# Reshaping a minibinder against a YdhG-like protein

The target, a YdhG-like domain-containing protein from Pseudomonadota: MQDEIIERLKILVLSVEPNAGFVEKYGGVIVESIAGQPKSQFCGVFAYTSHVSLEFTHGAQLDDPDEILEGRGKRRRHIKLVGLSDIVEKRCEDFLSQAYRLTGFKTVSSDQLLKPG

The starting binder, a helical design of 75 residues: QESLRALIEKALQSDNNYYAYAKIIIKRYGSIVRRFLKKKGLNPNDPDEAVKKMGGAMFIDHLLDFLDEEDIDDD

Modelled complex:
Amino acid sequence: MQDEIIERLKILVLSVEPNAGFVEKYGGVIVESIAGQPKSQFCGVFAYTSHVSLEFTHGAQLDDPDEILEGRGKRRRHIKLVGLSDIVEKRCEDFLSQAYRLTGFKTVSSDQLLKPG
Amino acid sequence: QESLRALIEKALQSDNNYYAYAKIIIKRYGSIVRRFLKKKGLNPNDPDEAVKKMGGAMFIDHLLDFLDEEDIDDD
Repeated sequence: MQDEIIERLKILVLSVEPNAGFVEKYGGVIVESIAGQPKSQFCGVFAYTSHVSLEFTHGAQLDDPDEILEGRGKRRRHIKLVGLSDIVEKRCEDFLSQAYRLTGFKTVSSDQLLKPG
Repeated sequence: QESLRALIEKALQSDNNYYAYAKIIIKRYGSIVRRFLKKKGLNPNDPDEAVKKMGGAMFIDHLLDFLDEEDIDDD
């Protein structure tokens, strides 16, 4: 069950950034927005006994009008997931997209050809 | 004596003192820290190295989650 949640979150991460990397540590995976670049870490997915935690390094900066994100620190926030339905109900795709945009890294694009200015 | 949860709360409200609070926690609450490190796949006999590897902020965040999950009381 927790393995299913983790795998679904990894698929969701790849839908946001196809070049994302996953590093297995600390009972879960750390997500790099650019695979193989540790400084590109922006979130993580960690298994606990009764839930999976989707954690955001800069979660305090995410737009969260419904106060879904949990966490007491100045920067880090997380979402606790106990079943697959929580992925949609707690808007994991939206928060992942926001967190990815905060990194300043972009999906590889042929539009990197220069524009003046 | 400050409880483990009180120390964690202070650490979470600090801007740059996670490592200092982690060292206090390791010293006062060593048995709980060893159990936590074992669960995280870190060496329970070298908690200072574990904090360096994990990072102070993550150590504190995950330790709080460990306490809540395991329903551990502060001594």

The target site combines strands, bearing Phe46, Tyr48, His51, Ser53, Glu55, His78 and Lys80, with loops that include Tyr26 and the basic stretch from Arg72 to Arg76.

All structures and outcomes here come from computer prediction, and none from experiment. Each step makes swaps in the template, the best binder so far. The first template is the starting design, which has no reliable modelled position on the target.

## Leu42Lys

Does Leu42Lys disrupt the binder's association with the target?

Result: Yes, predicted association is weaker. A greasy loop residue becomes positively charged, but neither version docks convincingly, so no contact explains the loss.

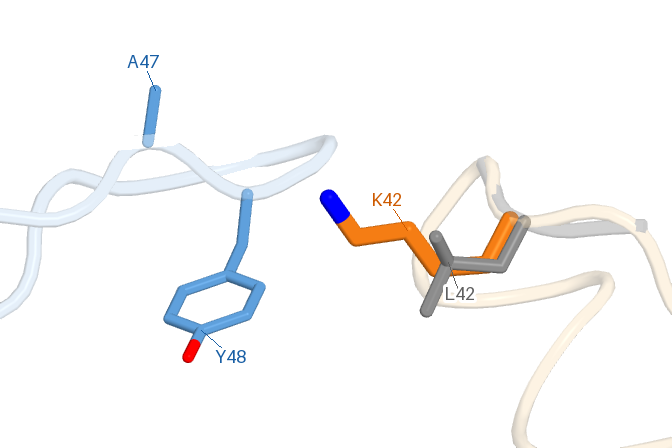
Leu42Lys near target Ala47 and Tyr48, with the old binder overlaid on the new pose, the old side chain gray, the new orange and target residues blue. Only one of the repeated predictions is pictured each time, with dashes for its possible hydrogen bonds; a bond that most other predictions lack is treated as absent in the text.

## Ala57Ser, His62Glu, Glu69His

Is the binder improved by Ala57Ser, His62Glu and Glu69His?

Result: It appears not; predicted binding worsens. Helix 5 gains a hydroxyl, and an acid and a histidine trade places. The pose remains uncertain, and no single swap can be blamed.

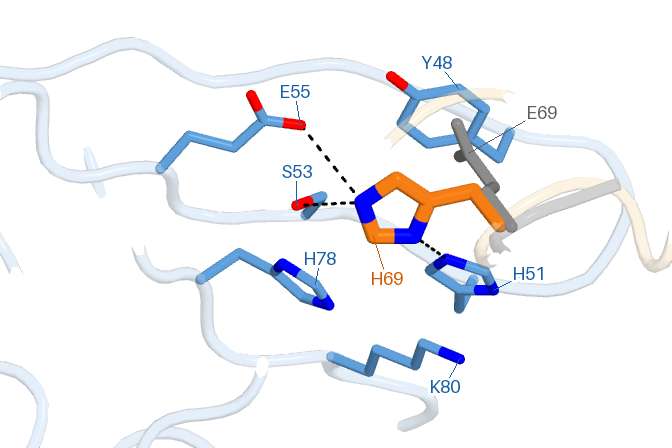
Glu69His with target Tyr48, His51, Ser53 and His78.

## Tyr18Phe, Lys53Arg, Glu69Met

How does the variant with Tyr18Phe, Lys53Arg and Glu69Met fare against the template?

Result: It fares worse in the prediction. Helix 2 loses a hydroxyl, helix 4 keeps its charge, and helix 5 trades an acid for a hydrophobic chain. No dependable contacts emerge to say why.

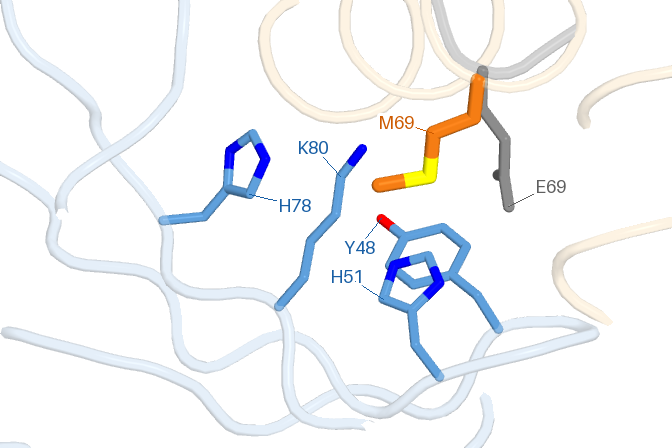
Glu69Met with target Tyr48, His51, His78 and Lys80.

## Lys40Arg

How does the Lys40Arg variant bind compared with the template?

Result: It is predicted to bind more weakly. Arginine keeps this helix 3 position positive and offers more hydrogen-bond donors, but the binder still has no settled pose in which to judge them.

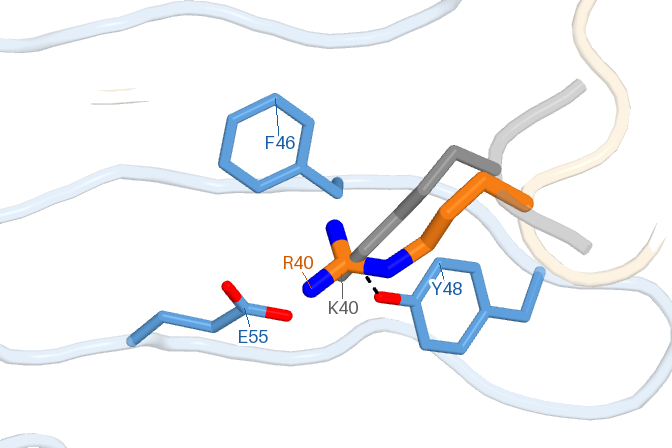
Lys40Arg with target Phe46, Tyr48 and Glu55.

## Lys40Leu, Glu69Met, Glu70Arg

What follows from Lys40Leu, Glu69Met and Glu70Arg for target engagement?

Result: Weaker engagement is predicted. Two charged residues on helices 3 and 5 turn hydrophobic, and a third reverses its charge. The docking is too doubtful to reveal a cause.

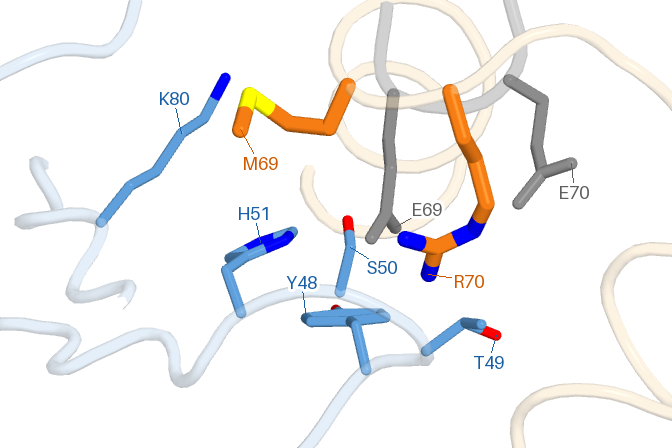
Glu69Met and Glu70Arg with target Tyr48, Thr49, His51 and Lys80.

## Leu12Lys

What does Leu12Lys do to affinity?

Result: It lowers the predicted affinity. Added positive charge on helix 1 might be unwelcome near the target's basic loop, though without a trustworthy pose this is conjecture.

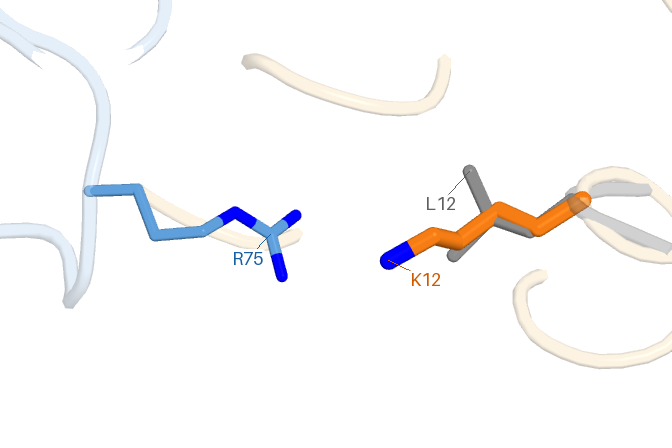
Leu12Lys with target Arg75.

## Asp15Lys, Ala57Trp, Glu69Leu

Do Asp15Lys, Ala57Trp and Glu69Leu disrupt association?

Result: Yes, the computed association suffers. A binder loop reverses a charge, while helix 5 gains a bulky ring and loses an acid. The placement stays unresolved, and so does the reason.

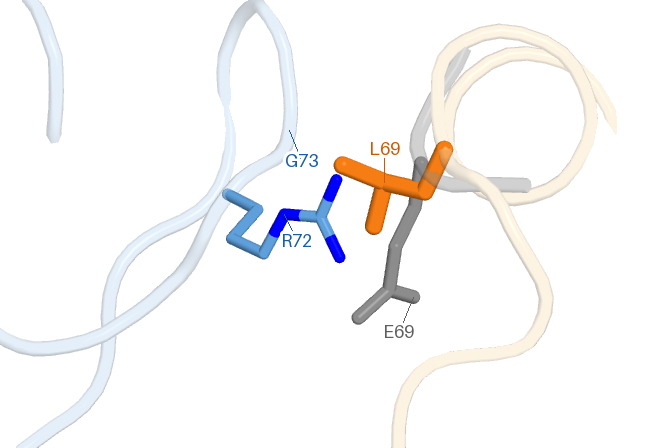
Glu69Leu with target Arg72 and Gly73.

## Ala57Arg, Asp65Glu, Glu70Arg

Do Ala57Arg, Asp65Glu and Glu70Arg improve the binder?

Result: Apparently not; modelled binding declines. Helix 5 becomes markedly more positive, which may suit a basic site poorly, but there are no firm contacts to support the idea.

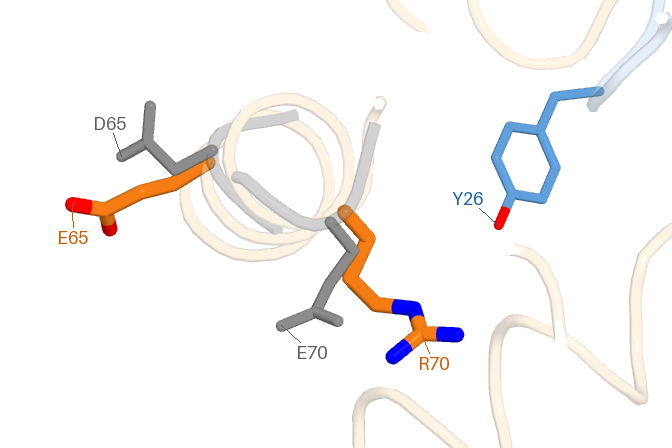
Asp65Glu and Glu70Arg with target Tyr26.

## Leu42Tyr, Met58Ala, Glu70Ala

How does the binder fare with Leu42Tyr, Met58Ala and Glu70Ala?

Result: It is predicted to fare worse than the template. The loop gains an aromatic ring, and two helix 5 side chains shrink to methyl groups. With no clear docking, their effects cannot be traced.

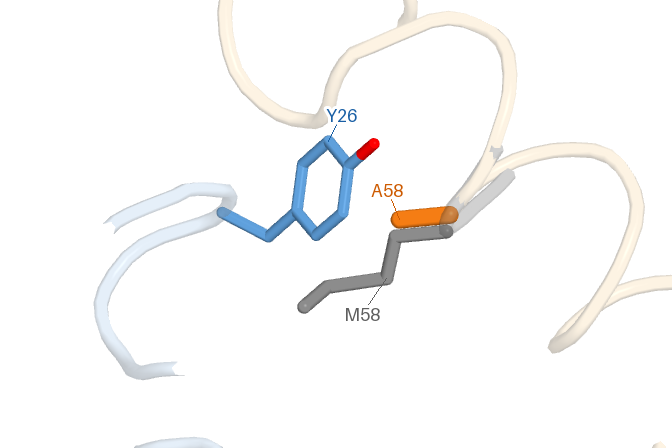
Met58Ala with target Tyr26.

## Asp15Glu

How tightly does the Asp15Glu variant bind?

Result: It is expected to bind about as the template does. This loop acid grows by one carbon and keeps its charge. The pose is still undecided, and the template stays.

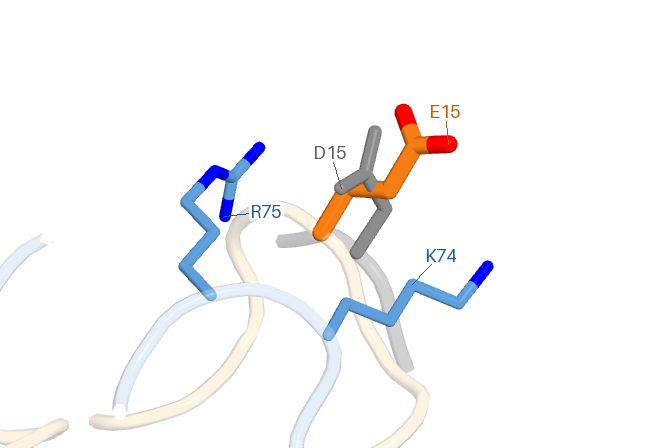
Asp15Glu with target Lys74 and Arg75.

## Glu9Leu, Leu12Ile, Leu42Thr

What consequence do Glu9Leu, Leu12Ile and Leu42Thr have for engagement?

Result: Probably no change, by the prediction. Yet this variant does find a pose. On helix 1, Leu9 rests against target Arg72, and Ile12 against Arg72 and Gly73, while Thr42 in the binder's loop meets target Tyr26. Hydrophobic side chains can lie along an arginine's carbon stem, but these contacts bring no overall gain, and the swaps are dropped.

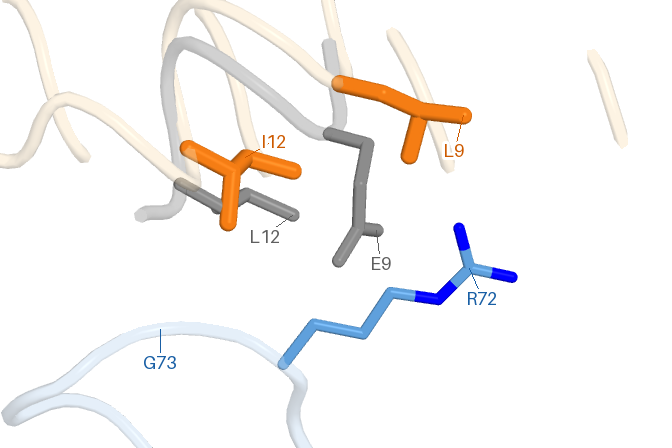
Leu12Ile and Glu9Leu with target Arg72 and Gly73.

## Glu9Thr

What effect does Glu9Thr have on affinity?

Result: Nothing meaningful; predicted affinity holds steady. A helix 1 acid becomes small and neutral, the binder remains without a definite pose, and the template is unchanged.

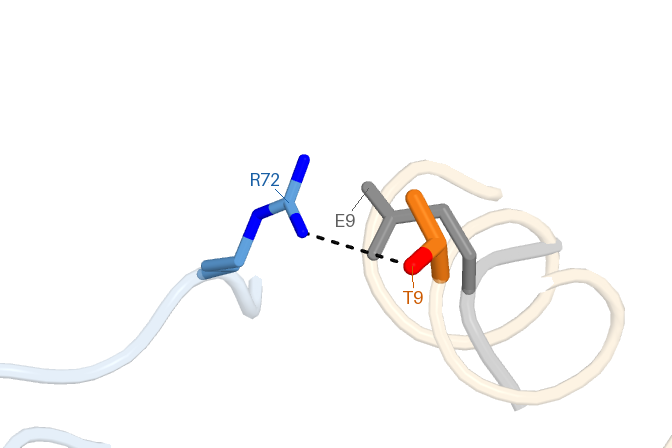
Glu9Thr with target Arg72.

## Lys53His, Asp61Asn, Asp65Val

Is association disrupted by Lys53His, Asp61Asn and Asp65Val?

Result: Yes, it is predicted to weaken. Helix 4 loses a lysine, and helix 5 loses two acids that could pair with target arginines. That is a possible cost, which the uncertain docking cannot confirm.

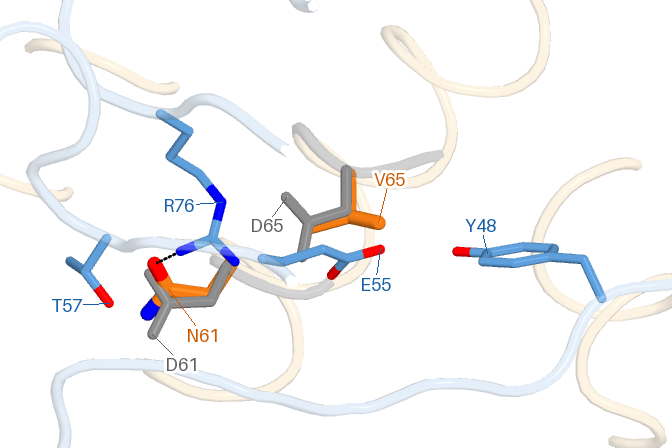
Asp65Val and Asp61Asn with target Tyr48, Glu55, Thr57 and Arg76.

## Lys40Ile, Leu64Tyr, Glu69Asn

Is the binder improved by Lys40Ile, Leu64Tyr and Glu69Asn?

Result: It appears so; predicted binding strengthens, and this becomes the template. The previously unplaced binder now has a defined interface. Ile40 on helix 3 leans on target Tyr26 and makes a backbone-to-backbone hydrogen bond with Gly27. On helix 5, Tyr64 lies against target Arg72 and Gly73, where a glycine plausibly leaves room for a flat ring.

Asn69, on the same helix, nestles among target Tyr48, His51 and His78 and hydrogen-bonds to His51 and Ser53. A short amide that both donates and accepts hydrogen bonds seems suited to this polar patch. Histidine, methionine and leucine here all belonged to losing variants, but position 69 never changes alone, so the three swaps share the credit.

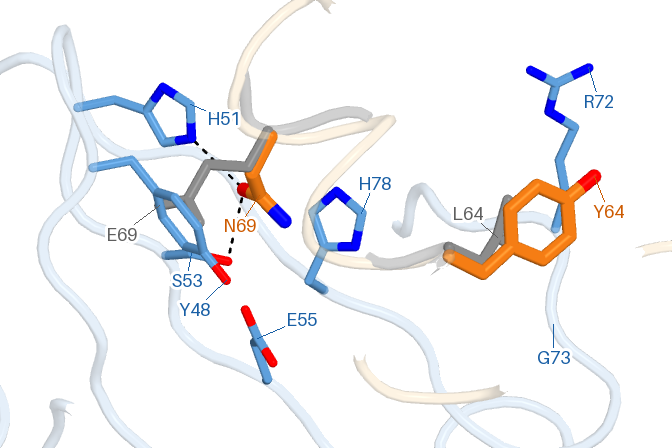
Glu69Asn and Leu64Tyr with target Tyr48, His51, Ser53, Arg72, Gly73 and His78.

## Leu12Glu

How does the Leu12Glu variant fare against the template?

Result: It fares better in the prediction, and the swap is carried forward. Leu12 on helix 1 only grazed target Gly73 and Lys74. Glu12 sits against both, hydrogen-bonding to the backbone of Lys74, while its own backbone also bonds to that lysine. Elsewhere, binder Tyr18 gains a hydrogen bond to target Arg75, and binder Arg5 loses its packing against Arg72.

A hydrogen-bond acceptor with a negative charge probably suits this basic loop. That fits the earlier template too, where lysine did worse and isoleucine, alongside other swaps, brought no gain.

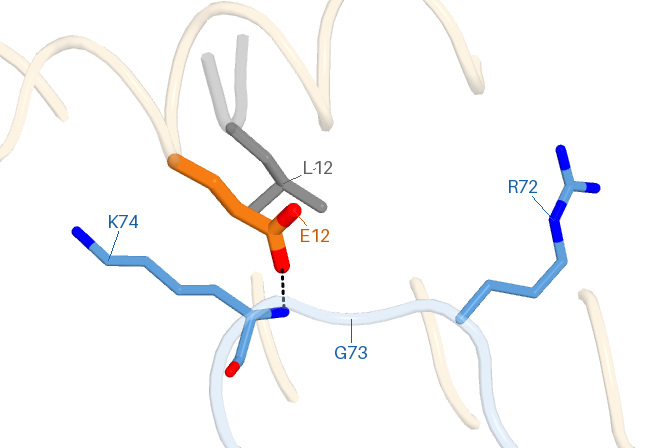
Leu12Glu with target Arg72, Gly73 and Lys74.

## Ile40Arg, Leu42Ile, His62Phe

How does the variant with Ile40Arg, Leu42Ile and His62Phe bind compared with the template?

Result: It is predicted to bind more tightly, and all three swaps are kept. Arg40 retains the contact with target Tyr26 and the backbone bond to Gly27, and also reaches Tyr48, adding packing and a hydrogen bond. In the loop, Leu42 had no consistent partner, whereas Ile42 touches Tyr26. On helix 5, His62 met only target Arg76, whereas Phe62 also meets Tyr26 and Phe46.

Fuller coverage of the target's aromatic rings is a likely reason, though no swap is isolated. Arg40 alone worsened the starting design, so any benefit it brings probably depends on the other swaps.

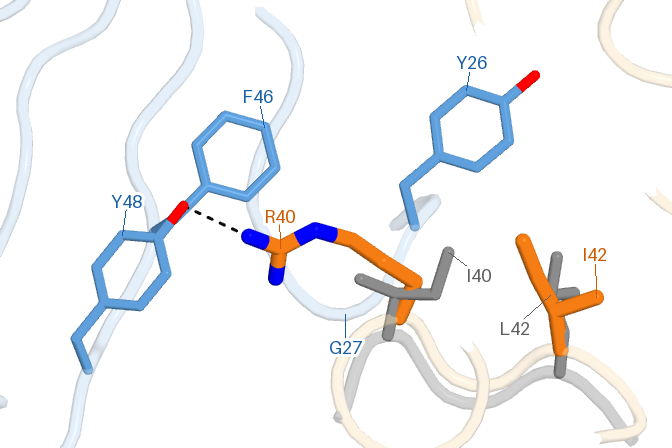
Ile40Arg and Leu42Ile with target Tyr26, Gly27, Phe46 and Tyr48.

## What the target wants

The best design overall carries Leu12Glu, Lys40Arg, Leu42Ile, His62Phe, Leu64Tyr and Glu69Asn. Its modelled interface is confident, and it is predicted to do far better than the start.

Its sequence: QESLRALIEKAEQSDNNYYAYAKIIIKRYGSIVRRFLKKRGINPNDPDEAVKKMGGAMFIDFLYDFLDNEDIDDD

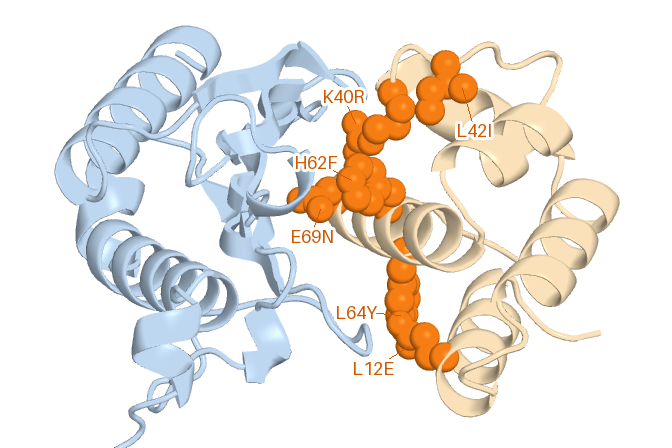
The final complex, with the target pale blue, the binder pale orange and side chains that differ from the start as orange spheres.

The predictions favor hydrophobic cover for target Tyr26, supplied by binder Ile42, Met54, Met58, Phe62 and the long side chain of Arg40. Along the strands they favor hydrogen-bonding groups: binder Lys39 to the Ala47 backbone, Arg40 to Tyr48, Asn69 to His51 and Ser53, and Glu70 to Thr49.

At the target's basic loop, they favor acids and tyrosines. Binder Asp61 and Asp65 form salt bridges with Arg75 and Arg76 respectively, Tyr18 bonds to Arg75, and Tyr64 covers Arg72 and Gly73. Glu12, facing Lys74, is the only gain shown by a lone swap.

The predictions discourage lysine at binder positions 12 and 42. Variants removing Tyr18, Met58, the Asp61 and Asp65 pair, or Glu70 also lost ground, although always with other swaps and without a reliable pose. Like charges remain close in two places, binder Arg5 by target Arg72 and binder Asp65 by target Glu55, and whether relieving either would help is unknown.